The starting design was a 113-residue nanobody modelled against the manganese transport regulator, with all three CDRs resting on a patch of helix, loop and strand. Everything described here, structures and outcomes alike, was computed, and none of it was measured.

Target sequence: MAQKTPNTEMSSVQGEYLIRVYTMLREGSRVVGSRLAERLGVSASAVTQAFQRMERQGLAVIDQEWGVQLTPEGRSIAESIIRRHYLIERLLVDTLGFDWADADDEAERLEHSLSPKLETYLFESLGQPTTCPHGNPFPGSPDEERLLGARKLTETKAGESVEILRITEEGEDEGDLLRFAHDHGLLPGTSAVVEEIDLRAGHLMLSVEELHVEMPARWAQCVRVSSPASETTEISG

Starting nanobody: EVQLVESGGGVVQPGGSLRLSCVASRIGYRFLIMAWYRQTPGNQRDWLATILPSGLSAYADSVKGRFTVSRDNAKNTVYLQMNSLRPEDTALYYCRDRYRDYWGQGTLVTVSS

With residues numbered sequentially along each chain, not by an antibody scheme, CDR1 gripped the target's backbone: binder Arg26 hydrogen-bonded to Asp94, and binder Gly28 and Arg30 to Gly97. Binder Leu32, Ile33 and Tyr99 gathered around target Leu187. In CDR2, Leu52 lay against target His184 and Leu211, with Pro53 and Ser54 on the helix carrying target His182 and Asp183. CDR3 added salt bridges from Arg98 to target Glu209 and from Arg100 to target Asp94.

In round 1, p.Thr50Lys rendered the nanobody far less potent in predicted binding. Thr50, in CDR2, had rested against target Glu209, but with lysine the complex could not be placed reliably. A positive charge beside a glutamate sounds attractive, yet the long chain may not have fitted where the compact threonine did. The starting design remained the incumbent.

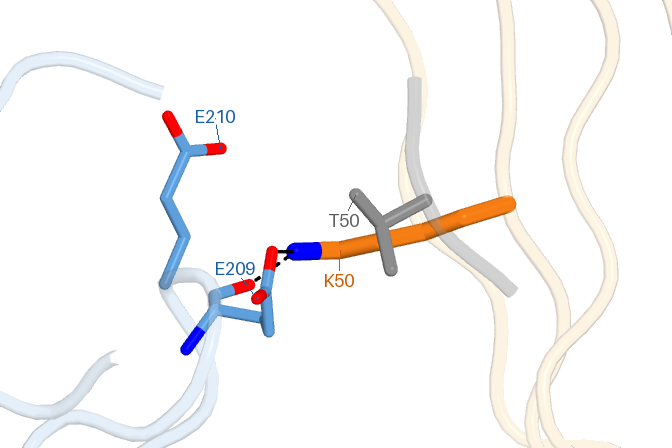
The p.Thr50Lys site, with the old side chain in gray, the new one in orange, and target Glu209 and Glu210 in blue. Each close-up shows one of several predicted models, with close polar atoms joined by dashes; the discussion ignores those that don't recur across predictions.

In round 2, predicted binding with p.Leu56Arg/p.Tyr99His improved greatly. In CDR2, Leu56 had only grazed target Leu211, whereas arginine lay against it and hydrogen-bonded to the backbone of target His212, using both its aliphatic stem and its polar tip. In CDR3, the smaller His99 gave up tyrosine's contacts with target Trp100 and Pro133, stayed on Leu187 and bonded to the backbone of Pro188. A few other contacts disappeared, including the salt bridge from binder Arg30 to target Asp99. Neither substitution could be credited alone, and both were carried forward.

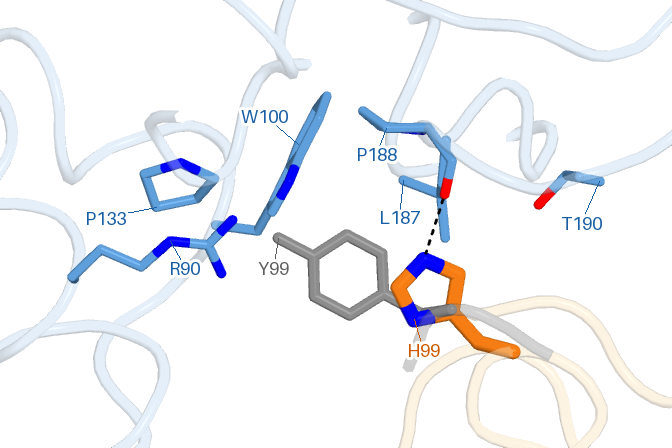
The p.Tyr99His site with target Trp100, Pro133, Leu187 and Pro188.

In round 3, p.Arg26Lys/p.Arg56Tyr was predicted to be strongly detrimental relative to the incumbent. Both arginines had bonded to target backbone, at Asp94 and His212 respectively, and the variant gave no trustworthy pose to inspect. Neither replacement reproduces arginine's spread of hydrogen-bond donors, so either could have been responsible. The pair was dropped.

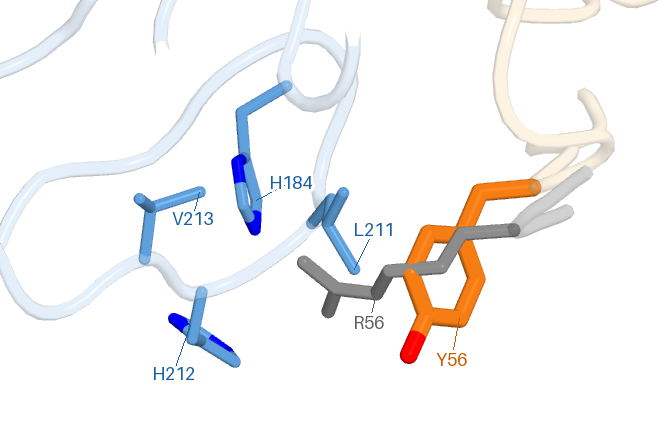
The p.Arg56Tyr site with target His184, Leu211, His212 and Val213.

After p.Arg56Lys/p.Ala58Gly in round 4, the computed affinity was far lower. Binder Arg56 and Ala58 had both leaned on target Leu211, and again the new arrangement was too uncertain to read. Keeping the charge at 56 was not enough to preserve this pair's predicted binding, though losing alanine's methyl group and loosening the backbone might have done the damage. The incumbent stood.

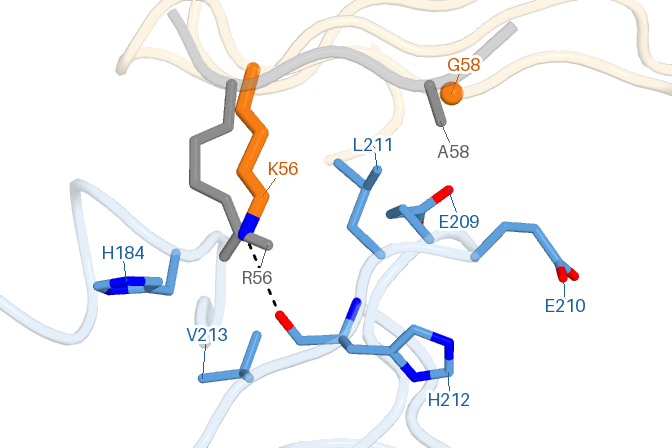
The p.Arg56Lys/p.Ala58Gly sites with target His184 and the stretch from Glu209 to Val213.

Round 5, p.Ser54Gly, came out as probably a better binder in the model. Serine had touched target Asp183 and bonded to its backbone, while glycine made a direct backbone-to-backbone hydrogen bond there. Binder Arg26 also gained a bond to the backbone of target Thr95. Plausibly, having no side chain let the CDR2 turn settle more comfortably against the helix. Gly54 joined the incumbent.

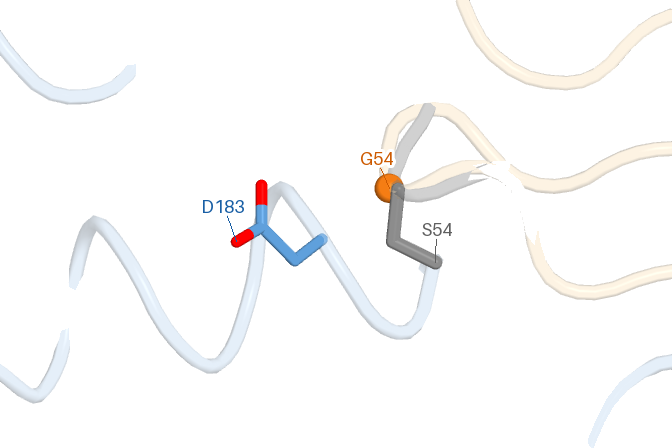
The p.Ser54Gly site with target Asp183.

In round 6, p.Phe31Leu/p.Arg100Lys made the nanobody a more potent binder by prediction. Neither position held a persistent target contact before or after, as the initial salt bridge from Arg100 was already absent in the incumbent. Binder Arg26 lost its bond to target Thr95, and binder Arg30 its packing against target Gly97. The contacts did not explain the gain, but both substitutions were kept.

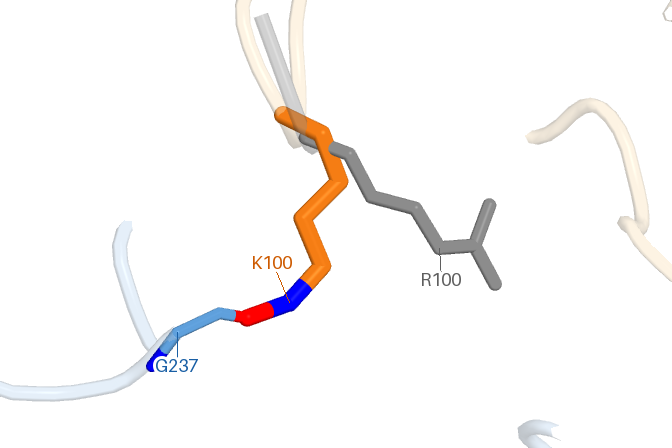
The p.Arg100Lys site with target Gly237.

In round 7, modelled binding with p.Leu52His/p.Gly54Glu worsened sharply. Leu52 had nestled among target His184, Glu209 and Leu211, with Gly54 bonded to Asp183. The variant adopted a different pose, in which His52 bonded to target Glu145 and Glu54 had no lasting partner. A polar ring in a packing position, or an acid beside Asp183, could each have disfavored the original fit. Neither was retained.

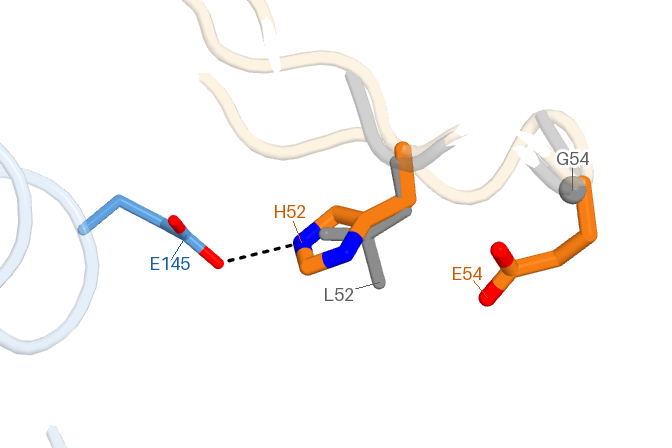
The p.Leu52His/p.Gly54Glu sites with target Glu145, the old binder superimposed on the new pose.

After p.Arg26Ser/p.Arg56Thr in round 8, the expected affinity was lower. Ser26 no longer reached target Asp94, and Thr56 still touched target Leu211 but lacked the bond to His212. The short side chains thus removed two links to target backbone, a likely cause, although their shares could not be separated. The incumbent kept both arginines.

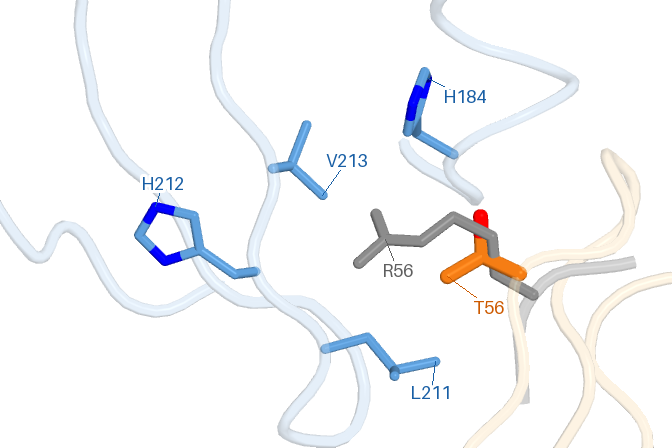
The p.Arg56Thr site with target His184, Leu211, His212 and Val213.

In round 9, p.Gly54Arg was predicted to be highly detrimental compared with the incumbent. Arginine formed a salt bridge with target Asp183, but the backbone-to-backbone bond vanished, binder Pro53 came off Asp183, and binder Leu52 came off Glu209. Binder Lys100 also ended up near the like-charged target Arg90. The new charge pair apparently could not pay for disturbing the loop's close fit, and glycine stayed.

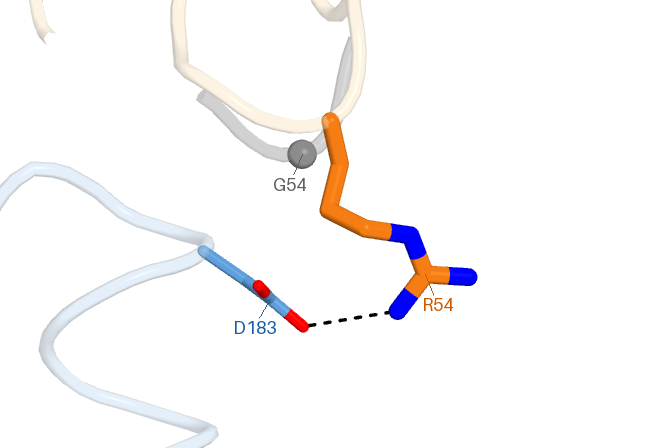
The p.Gly54Arg site with target Asp183.

Round 10, p.Leu52Thr/p.Arg98Lys, was modelled as probably a much worse binder. Thr52 kept target His184 and Leu211 and added a bond to the backbone of Asp183, but lost Glu209. Lys98 preserved the salt bridge to that glutamate. Despite some new contacts elsewhere, binder Ile33 lost target Thr190 and binder Thr50 lost Glu209. Thinner central packing was a possible cause, though neither substitution was isolated. Both were discarded.

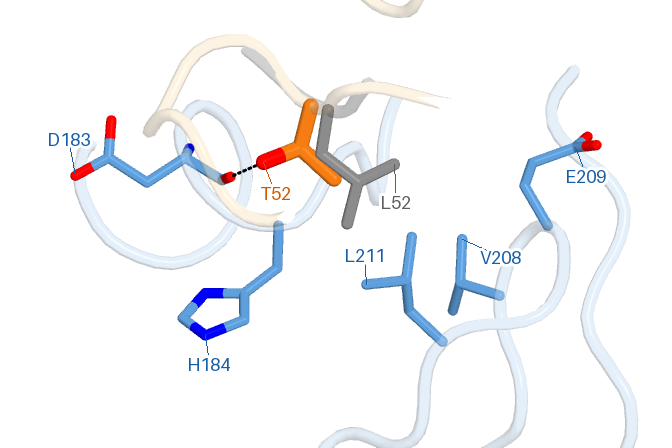
The p.Leu52Thr site with target Asp183, His184, Glu209 and Leu211.

In round 11, p.Gly28Phe/p.Gly54Asn left the nanobody less potent in predicted binding. Both positions kept their backbone bonds, Phe28 added packing against target Leu96, and Asn54 added contacts with target Asp183. Replacing loop glycines may have introduced strain that outweighed these additions, and binder Lys100 again approached target Arg90. The incumbent was unchanged.

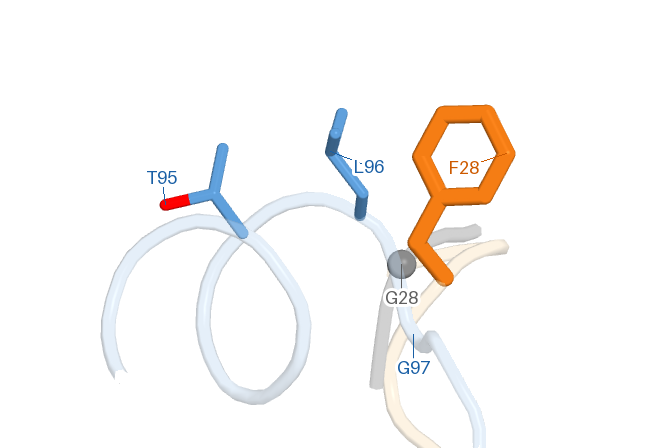
The p.Gly28Phe site with target Thr95, Leu96 and Gly97.

In round 12, predicted binding with p.Lys100Arg held about level. Neither side chain engaged the target consistently, and Lys100 stayed. Because this reversed half of round 6 at no evident cost, it pointed to p.Phe31Leu as the likelier source of that gain, perhaps through the shape of CDR1.

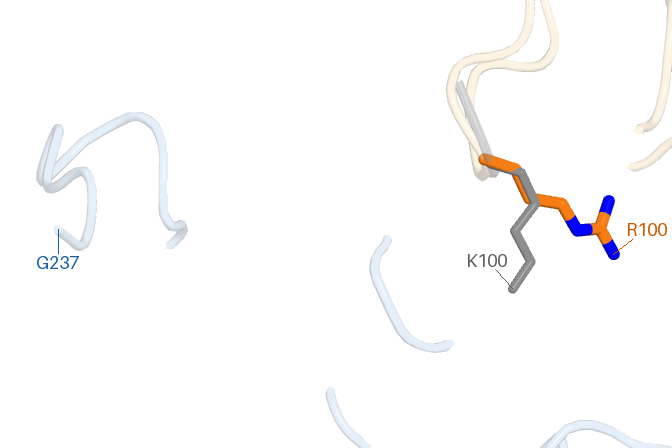
The p.Lys100Arg site with target Gly237.

In round 13, p.Ile33Ser/p.Pro53Thr was expected to harm binding severely relative to the incumbent. Ile33 had spanned target Gly185, Leu187, Thr190 and Glu209, whereas serine merely brushed Gly185 and Glu209. Thr53 kept target His182 but lost Asp183. New contacts from binder Trp47, Thr50 and Ala58 to target Glu210 did not compensate. Lost hydrophobic bulk, lost proline rigidity or both could have been responsible, and the pair was rejected.

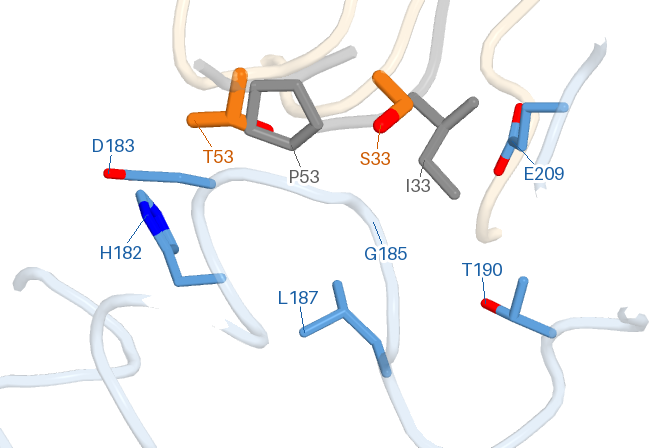
The p.Ile33Ser/p.Pro53Thr sites with target His182, Asp183, Gly185, Leu187, Thr190 and Glu209.

After p.Arg56Gln in round 14, the predicted affinity was about the same. Glutamine kept the bond to the backbone of target His212 and traded packing against Leu211 for a hydrogen bond to His184. This suggested that reach and hydrogen bonding mattered more here than positive charge. Arg56 stayed.

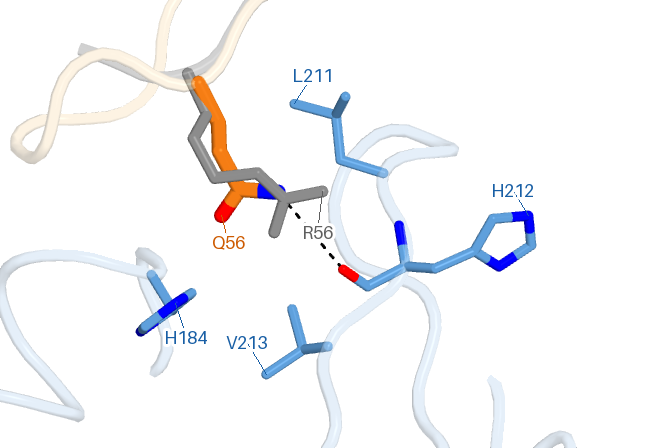
The p.Arg56Gln site with target His184, Leu211, His212 and Val213.

The best design overall was the one from round 6, carrying p.Phe31Leu/p.Ser54Gly/p.Leu56Arg/p.Tyr99His/p.Arg100Lys. It was predicted to bind far better than the start, with a confidently modelled interface.

Final nanobody: EVQLVESGGGVVQPGGSLRLSCVASRIGYRLLIMAWYRQTPGNQRDWLATILPGGRSAYADSVKGRFTVSRDNAKNTVYLQMNSLRPEDTALYYCRDRHKDYWGQGTLVTVSS

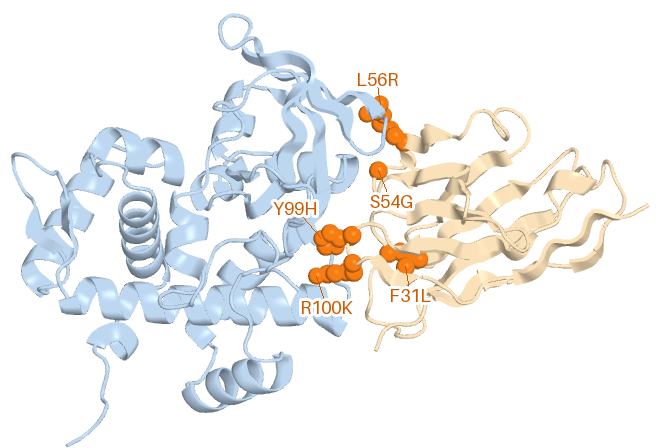
The whole final complex, with the target in pale blue, the binder in pale orange and the side chains that differ from the start as orange spheres.

Against this target, the predictions favored a snug hydrophobic center surrounded by hydrogen bonds to target backbone. The center used aliphatic side chains at binder 32, 33 and 52 to cover target Leu187, His184 and Leu211, flanked by compact Thr50, Pro53 and Ala58, with Arg98 paired to target Glu209. The backbone bonds came from binder Arg26, Gly28 and Arg30, glycine at 54, a long donor such as arginine or glutamine at 56, and His99, whose benefit was seen only together with Arg56. Leucine at 31 seemed to help indirectly, while 100 accepted lysine or arginine.

The predictions argued most directly against lysine at 50 and arginine at 54, despite the acidic target residues nearby. On the weaker evidence of paired substitutions, they also discouraged polar replacements at 33 and 52, short side chains at 26 and 56, and bulk at 28. They favored preserving the close fit of the loops over adding a salt bridge or extra contacts.